Substitutions in an antibody Fv directed at a HicA family toxin

An aspartate, set in a loop between a proline and a tryptophan, marks the site examined here on a bacterial HicA family toxin from a type II toxin-antitoxin system. The binder is an antibody Fv with a heavy chain (HC) and a light chain (LC). All structures and effects on binding are computed, so they are plausible estimates rather than measurements.

Target sequence: MSKQVLAALLRIGWSIERKAGGSHKVLSRPDWAKVVFAFHDGEEIGPKMLARIAKRTGLKPEDL

Starting design: VH: QVELVQSGAEVKKPGESLKISCKGSGYTSTNFWFGWVRQAPGKGLEWMGIIFLRNSHIRYSPSFQGQVTISADKSISTAYLQWSSLKASDTAMYYCARLNPVTNGKLKVYWGQGTLVTVSS VL: DIALTQPASVSGSPGQSITISCTGTSSDIGDYYGFSWYQQHPGKAPKLMIYEVSKRPSGVSNRFSGSKSGNTASLTISGLQAEDEADYYCSSGVGSEGYRVFGGGTKLTVL

Predicted structure:
């Protein structure tokens, strides 16, 4: 689940700017605020957290 | 060194179609955005839309959705801006921009030289 | 539509500091955007001066600085010089919508 969400973010133009220890990744996109992606590859992301990610990143349901 | 070269100036009549191009060179990656920016005579800059070259993922600004078509051919690092039926109000300078991802480094934005489109009857 | 509002013009004398504001009309702009600033001289393509609110690209003078408070970004030019006379545009990505906007632009006159 989290691996799929991260892959979708990369497909819509987010980049991993740096890794911040543990499972943390700092994601960047030109003219967007940075987003911390702090999920293990196999971790499930619930609907509420997915909505928070979408609001910060522009991720749409069709991008998944 | 990155260079963006746009197609030449156009003089058109209302109702005609047009496709202009922006070709990038100096990079082998497709992990960047192209954007089209309009500047009408004496007016400000307007983002028209952006396209992610790798997979042609597009986002139009609302006022341009349905008014133009943005496309890309990643095999030749080229973005396109296209009208099916030009209006006099499409008279403007059109710039392309290329935004590289921020990965372990600084943001770079490259601009084409501009393509002047004049639409008059 | 989400808009970025800038003053139409600002002016200053050589050696002074000036600040250009850029205010967004939505809370999304304040919380989720990295503001950028572009300089445009007449007849030229724009040039990136500031990105991610306060970062300068290579080759941009440290006389240019950026900041943000809430939905308002600010570009400050210190030690004003004649060459700084240009139009300045703020820009940002639009939150969950994924498109980009420019502000209306500010004409800087150096007197």
């Amino acid at each position: 689940m989290s691996k799929q969400v991260l892959a979708a973010l990369l497909r819509i133009g987010w980049s991993i700017e740096r890794k911040a220890g543990g499972s943390h990744k700092v994601l960047s996109r030109p003219d967007w605020a940075k987003v911390v992606f702090a999920f293990h590859d196999g971790e499930e992301i619930g609907p509420k957290m997915l909505a928070r990610i979408a609001k910060r990143t522009g991720l749409k349901p069709e991008d998944l | 060194q990155v260079e963006l070269v746009q197609s030449g100036a156009e003089v058109k009549k209302p109702g005609e179609s047009l496709k202009i191009s922006c070709k990038g060179s100096g990079y082998t990656s497709t992990n960047f955005w192209f954007g089209w920016v309009r500047q009408a005579p004496g007016k400000g800059l307007e983002w028209m839309g952006i396209i992610f070259l790798r997979n042609s993922h597009i986002r139009y600004s609302p006022s341009f959705q349905g008014q133009v078509t943005i496309s890309a051919d990643k095999s030749i690092s080229t973005a396109y801006l296209q009208w099916s039926s030009l209006k006099a109000s499409d008279t403007a300078m059109y710039y392309c921009a290329r935004l590289n991802p921020v990965t372990n480094g600084k943001l770079k934005v490259y601009w084409g030289q501009g393509t002047l489109v004049t639409v008059s009857s | 539509d989400i808009a970025l509002t800038q003053p139409a013009s600002v002016s200053g004398s050589p050696g002074q500091s000036i600040t250009i504001s850029c205010t967004g009309t939505s809370s999304d702009i304040g919380d989720y955007y990295g503001f950028s600033w572009y300089q445009q001289h007449p007849g030229k393509a724009p040039k990136l001066m500031i990105y991610e609110v306060s970062k300068r690209p290579s080759g941009v003078s440290n006389r240019f600085s950026g900041s943000k408070s809430g939905n308002t970004a600010s570009l400050t030019i210190s030690g004003l010089q004649a060459e700084d006379e240009a139009d300045y545009y703020c820009s940002s990505g639009v939150g969950s919508e994924g498109y980009r906007v420019f502000g209306g632009g500010t004409k800087l006159t150096v007197l």

Numbering runs sequentially along each chain and follows no antibody scheme. Binder residues carry HC or LC, and unprefixed residues belong to the target. In the starting design, which is the first running best, the loop aspartate D31 accepts a hydrogen bond from LC S36 and forms a salt bridge with LC R100. The HC covers P30 and the helix end from L10 to G13, while K34, K55, K60 and D63 meet oppositely charged binder residues.

The HC T103I variant's predicted binding to the target parallels that of the running best. Neither threonine nor isoleucine makes a lasting target contact from this CDR-H3 position, which probably explains the indifference, although LC R100 gains contact with W32. The threonine stays.

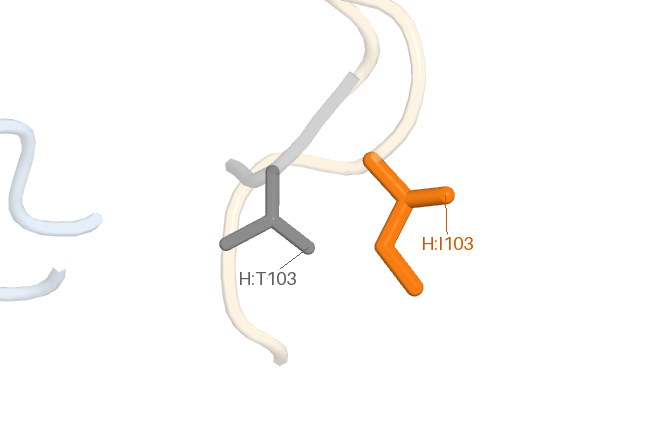
HC T103I, with the old binder laid onto the new pose, the old side chain gray and the new one orange; target residues, blue in the close-ups, are too distant to be drawn here. Dashes in these pictures mark polar contacts in a single prediction; a bond that most other predictions lack is treated as absent in the text.

The combined HC F52T and LC S36Y change is predicted to hurt binding. Beforehand, HC F52 lies against G13 and LC S36 hydrogen-bonds to D31; afterwards, the complex cannot be modelled reliably. Threonine may cover the glycine poorly, or tyrosine may crowd the aspartate, but the effects are not separable. Neither is kept.

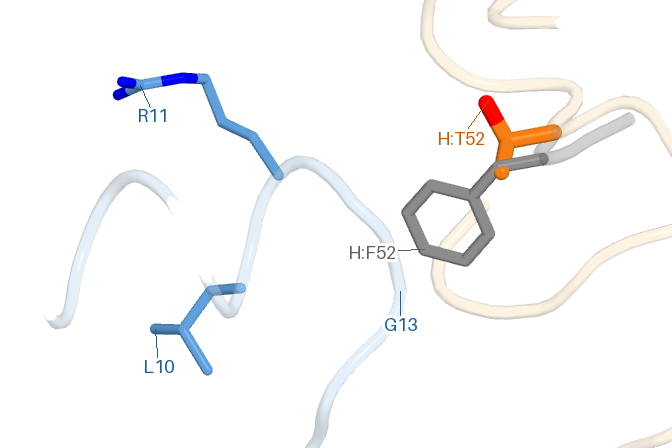
HC F52T, with the variant laid onto the earlier pose, beside target L10, R11 and G13.

Next to the running best, the LC G98F variant is expected to bind the target worse. The backbone of this CDR-L3 glycine hydrogen-bonds to R29, and the phenylalanine variant has no dependable placement. A large ring plausibly obstructs that close approach or alters the loop's shape. Glycine is retained.

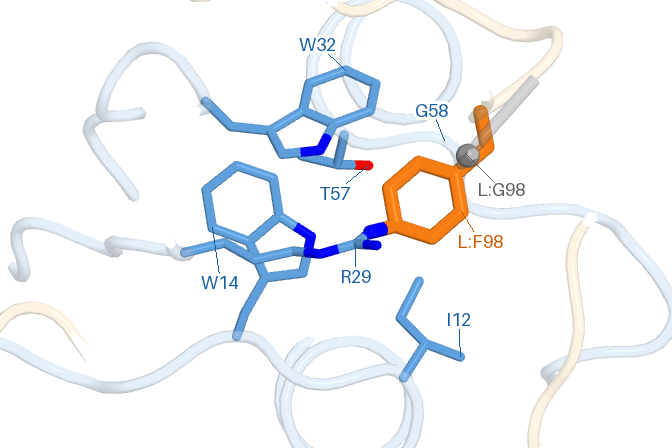
LC G98F among target I12, W14, R29, W32, T57 and G58.

Swapped into the running best, HC W33F boosts modelled binding to the target. The CDR-H1 tryptophan rests on G13 and R29, and phenylalanine keeps both while also reaching P30. Elsewhere, HC H57 gains a hydrogen bond to D63 and LC Y33 to the K55 backbone, though HC R59 nears the similarly charged K60. The smaller ring may let the Fv settle more snugly. This variant becomes the running best.

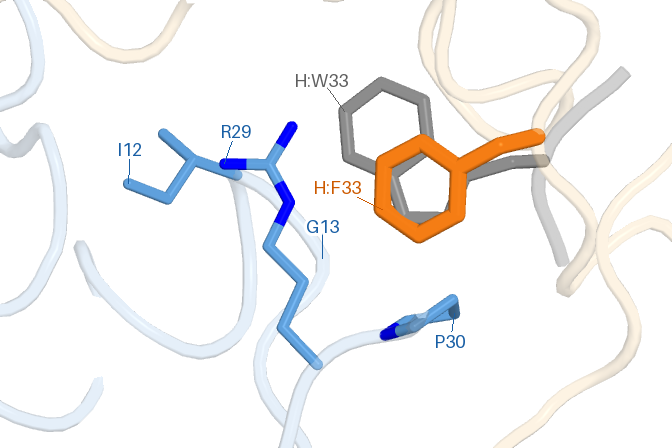
HC W33F with target I12, G13, R29 and P30.

Relative to the running best, HC R59K with LC G95V makes the Fv a poorer predicted binder. HC R59 forms a salt bridge with D63, hydrogen-bonds to the G58 backbone and leans on K60, whereas the lysine lies against W32 in a shifted pose. LC G95 only grazes W32, A54 and K55, while valine meets A33. HC H57 also trades its bond to D63 for one to the G58 backbone. Either the loss of arginine's branched hydrogen-bonding group or the added CDR-L3 bulk could drive the shift, and both substitutions are dropped.

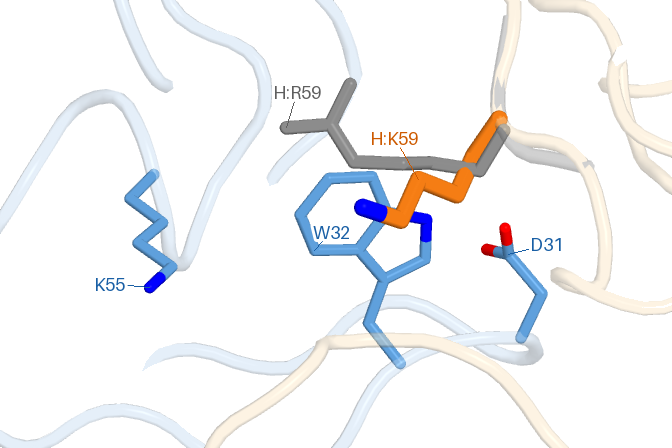
HC R59K, with the old binder laid onto the new pose, near target D31, W32 and K55.

The variant with LC E52F and LC Y99W falls far short of the running best in computed binding. LC E52 has a salt bridge with K34 that phenylalanine cannot make, and LC Y99 merely brushes W32. No trustworthy pose emerges for the variant, so the lost charge pair and the larger rings all remain possible causes. The running best is unchanged.

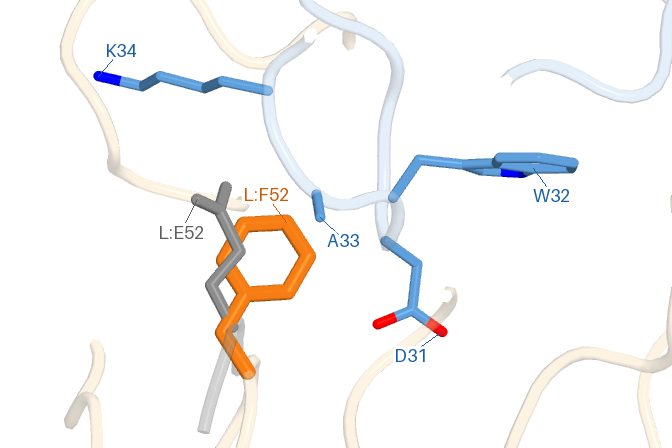
LC E52F beside target D31, W32, A33 and K34.

The joint HC N55S and LC R100L change is predicted to help binding. Serine preserves asparagine's hydrogen bond to the R11 backbone and also nestles against that residue. Leucine gives up arginine's salt bridge and hydrogen bond with D31, but sits against both D31 and W32. D31 gains hydrogen bonds with LC S91 and, backbone to backbone, LC G34, while losing contact with HC L107; LC Y33 releases W32 and K55. Neutral partners apparently can satisfy the aspartate, although neither substitution can be credited alone. Both enter the running best.

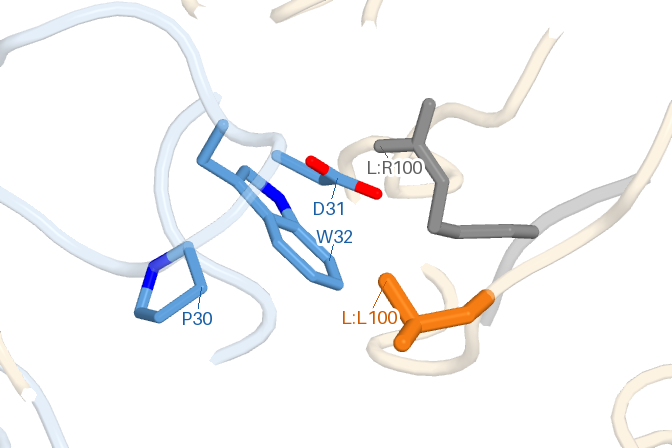
LC R100L with target P30, D31 and W32.

Next to the running best, the HC P101D variant is modelled to bind about equally well. The proline has only a glancing contact with S15, and aspartate finds no consistent partner. This CDR-H3 side chain seems to contribute little, and proline remains.

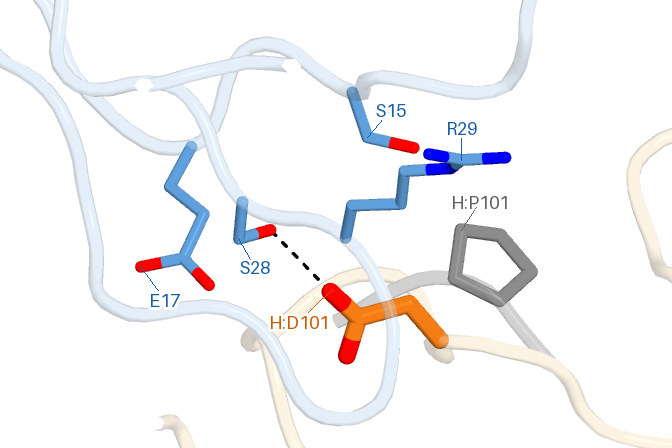
HC P101D near target S15, E17, S28 and R29.

Swapped into the running best, LC S92D severely impairs predicted binding. The serine lies at the edge of contact with D31, and the variant cannot be placed with confidence. A likely cause is repulsion between neighboring carboxylates, which could also disturb the hydrogen bonds around D31. The substitution is discarded.

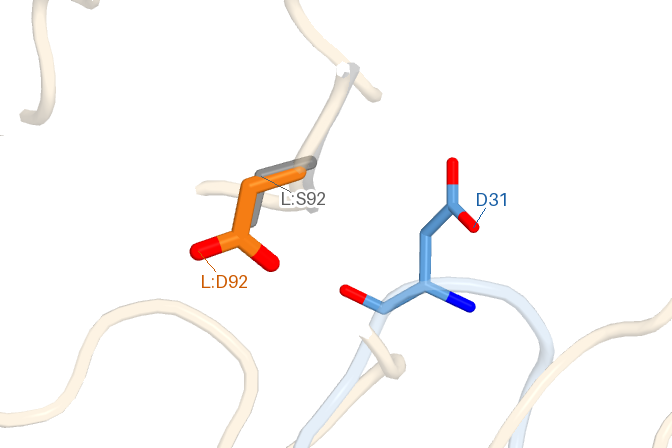
LC S92D, with the variant laid onto the earlier pose, beside target D31.

Relative to the running best, LC Y33G makes the Fv a better predicted binder. By this stage the CDR-L1 tyrosine only skims D31 and A33, and glycine is similarly marginal against D31, W32 and A33. The contacts do not explain the gain, though glycine might help the adjacent backbone fit the target loop. The substitution is carried forward.

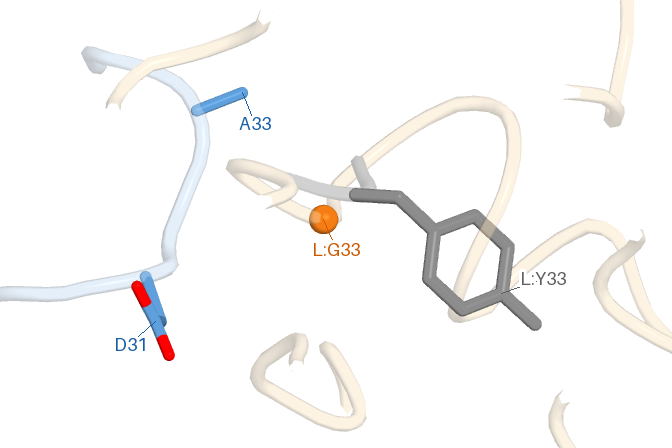
LC Y33G with target D31 and A33.

The variant with HC L107Y and LC G93F is computed to underperform the running best by a wide margin. Tyrosine rests on P30 as leucine does. Phenylalanine keeps the glycine's backbone hydrogen bond with D31 and adds side-chain contact with R29, D31 and W32. However, HC V102 comes away from S28 and LC Y32 from K55, suggesting that bulk at the center pries other parts of the interface apart. Neither substitution is adopted.

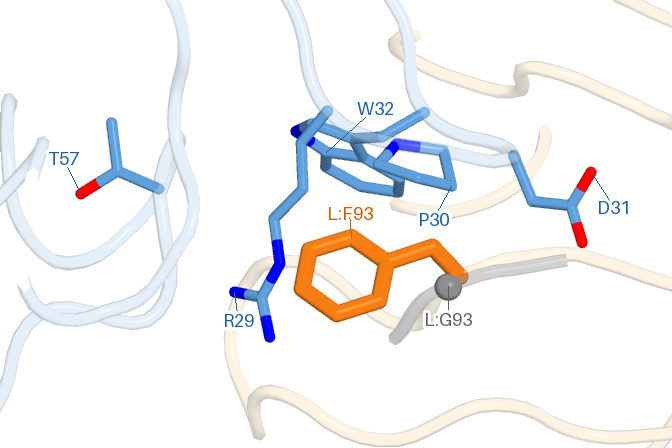
LC G93F among target R29, P30, D31, W32 and T57.

The paired HC G105K and LC G93R change is expected to hurt binding greatly. HC G105 lightly touches E17, and lysine makes no stable contact. The LC arginine bonds to the D31 backbone, as glycine does, and contacts W32, but it brings positive charge close to R29. Backbone hydrogen bonds from LC G95 to W32 and G58, and from LC S96 to K55, disappear. Both variants that enlarge LC G93 fit a need for a small residue there, though neither isolates it. Both glycines stay.

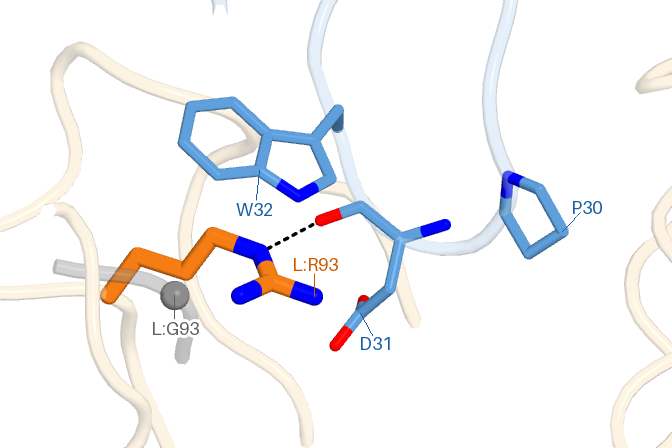
LC G93R, with the old binder laid onto the new pose, beside target P30, D31 and W32.

Next to the running best, the LC E97A variant is predicted to bind about as well. Glutamate's salt bridge with K60 gives way to a faint alanine contact, and HC R59 now sits near the positive charge of K60. The bridge seems to be worth little, as is common for ion pairs open to water. Glutamate is nevertheless kept.

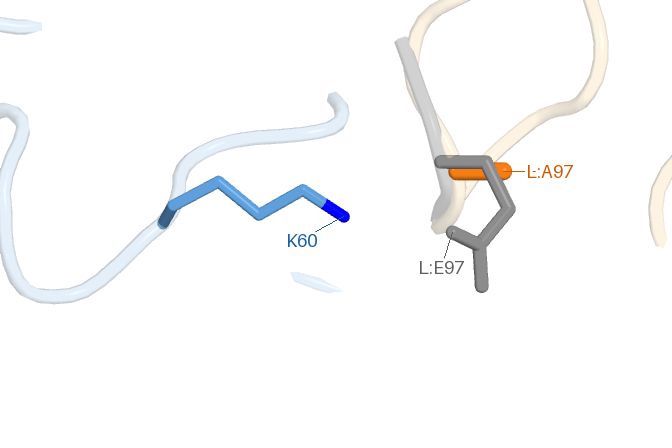
LC E97A with target K60.

Swapped into the running best, LC K55R does not appreciably alter modelled binding. Lysine and arginine both place a positive charge near K34, so the local electrostatics presumably change little. A new hydrogen bond from the LC S96 backbone to K60 brings no evident advantage, and lysine remains.

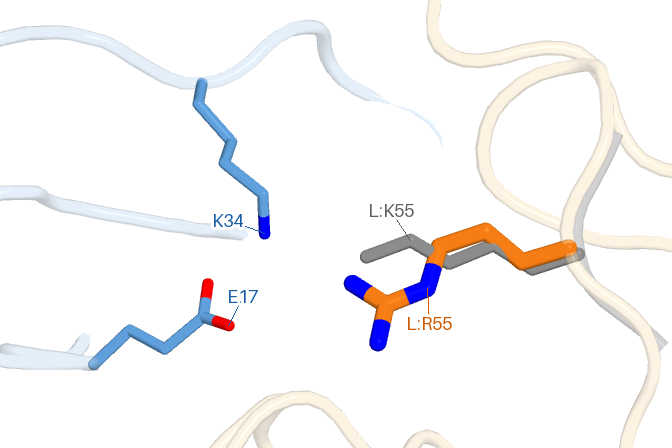
LC K55R near target E17 and K34.

Relative to the running best, LC G33F with LC G98N makes the Fv a poorer binder in the prediction. Phenylalanine retains only the slight A33 contact of the glycine it replaces. Asparagine exchanges a backbone hydrogen bond to R29 for side-chain bonds to R29 and the G58 backbone. CDR-L3 backbone bonds rearrange, HC R59 leaves K60, and LC Y32 loses its backbone pairing with A33. Either side chain may distort its loop, in keeping with the earlier variants at both positions, and neither is kept.

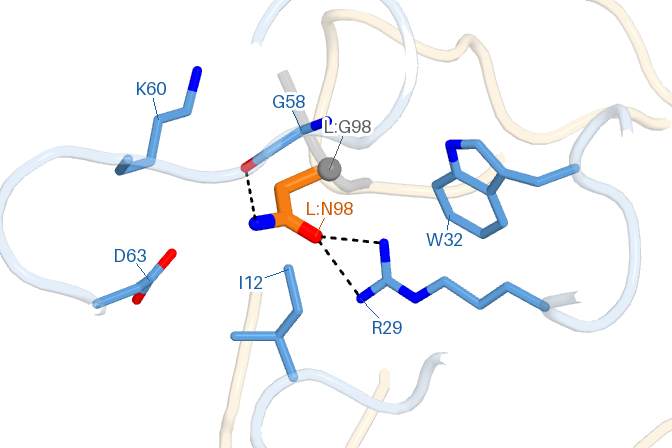
LC G98N among target I12, R29, W32, G58, K60 and D63.

The best design overall carries HC W33F, HC N55S, LC Y33G and LC R100L. It is predicted to bind far better than the starting design, and its interface is modelled with moderate confidence.

Final design: VH: QVELVQSGAEVKKPGESLKISCKGSGYTSTNFFFGWVRQAPGKGLEWMGIIFLRSSHIRYSPSFQGQVTISADKSISTAYLQWSSLKASDTAMYYCARLNPVTNGKLKVYWGQGTLVTVSS VL: DIALTQPASVSGSPGQSITISCTGTSSDIGDYGGFSWYQQHPGKAPKLMIYEVSKRPSGVSNRFSGSKSGNTASLTISGLQAEDEADYYCSSGVGSEGYLVFGGGTKLTVL

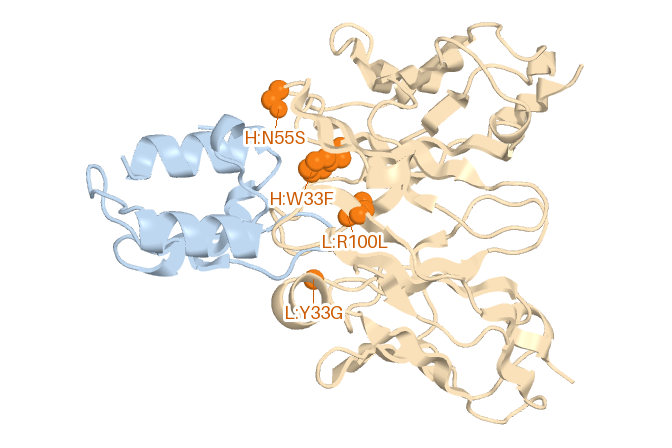
The whole final complex, with the target pale blue, the binder pale orange and the side chains that differ from the start as orange spheres.

The predictions favor a binder that holds the target loop from R29 to K34 with close backbone contacts and modest side chains. D31 is met by the hydroxyls of LC S36 and LC S91 and the backbones of LC G34 and LC G93, with nonpolar LC L100 against D31 and W32. P30 takes a hydrophobic cover of HC L99, HC L107 and HC F33, where phenylalanine is preferred to tryptophan. At the helix end, aromatic HC F52 lies over R11 and G13, and small, polar HC S55 bonds to the R11 backbone. The favored designs also keep the salt bridges of HC R59 with D63 and LC E52 with K34, although these positions change only alongside others.

Glycine is favored at LC positions 33 and 98, and probably at LC positions 93 and 95, where the binder's loops run close to the target. HC P101, HC T103, LC K55 and LC E97 tolerate the replacements tried. The predictions argue against an acidic side chain beside D31 and, less directly, against positive charge beside R29 or added bulk facing the central loop, even when that bulk makes new contacts.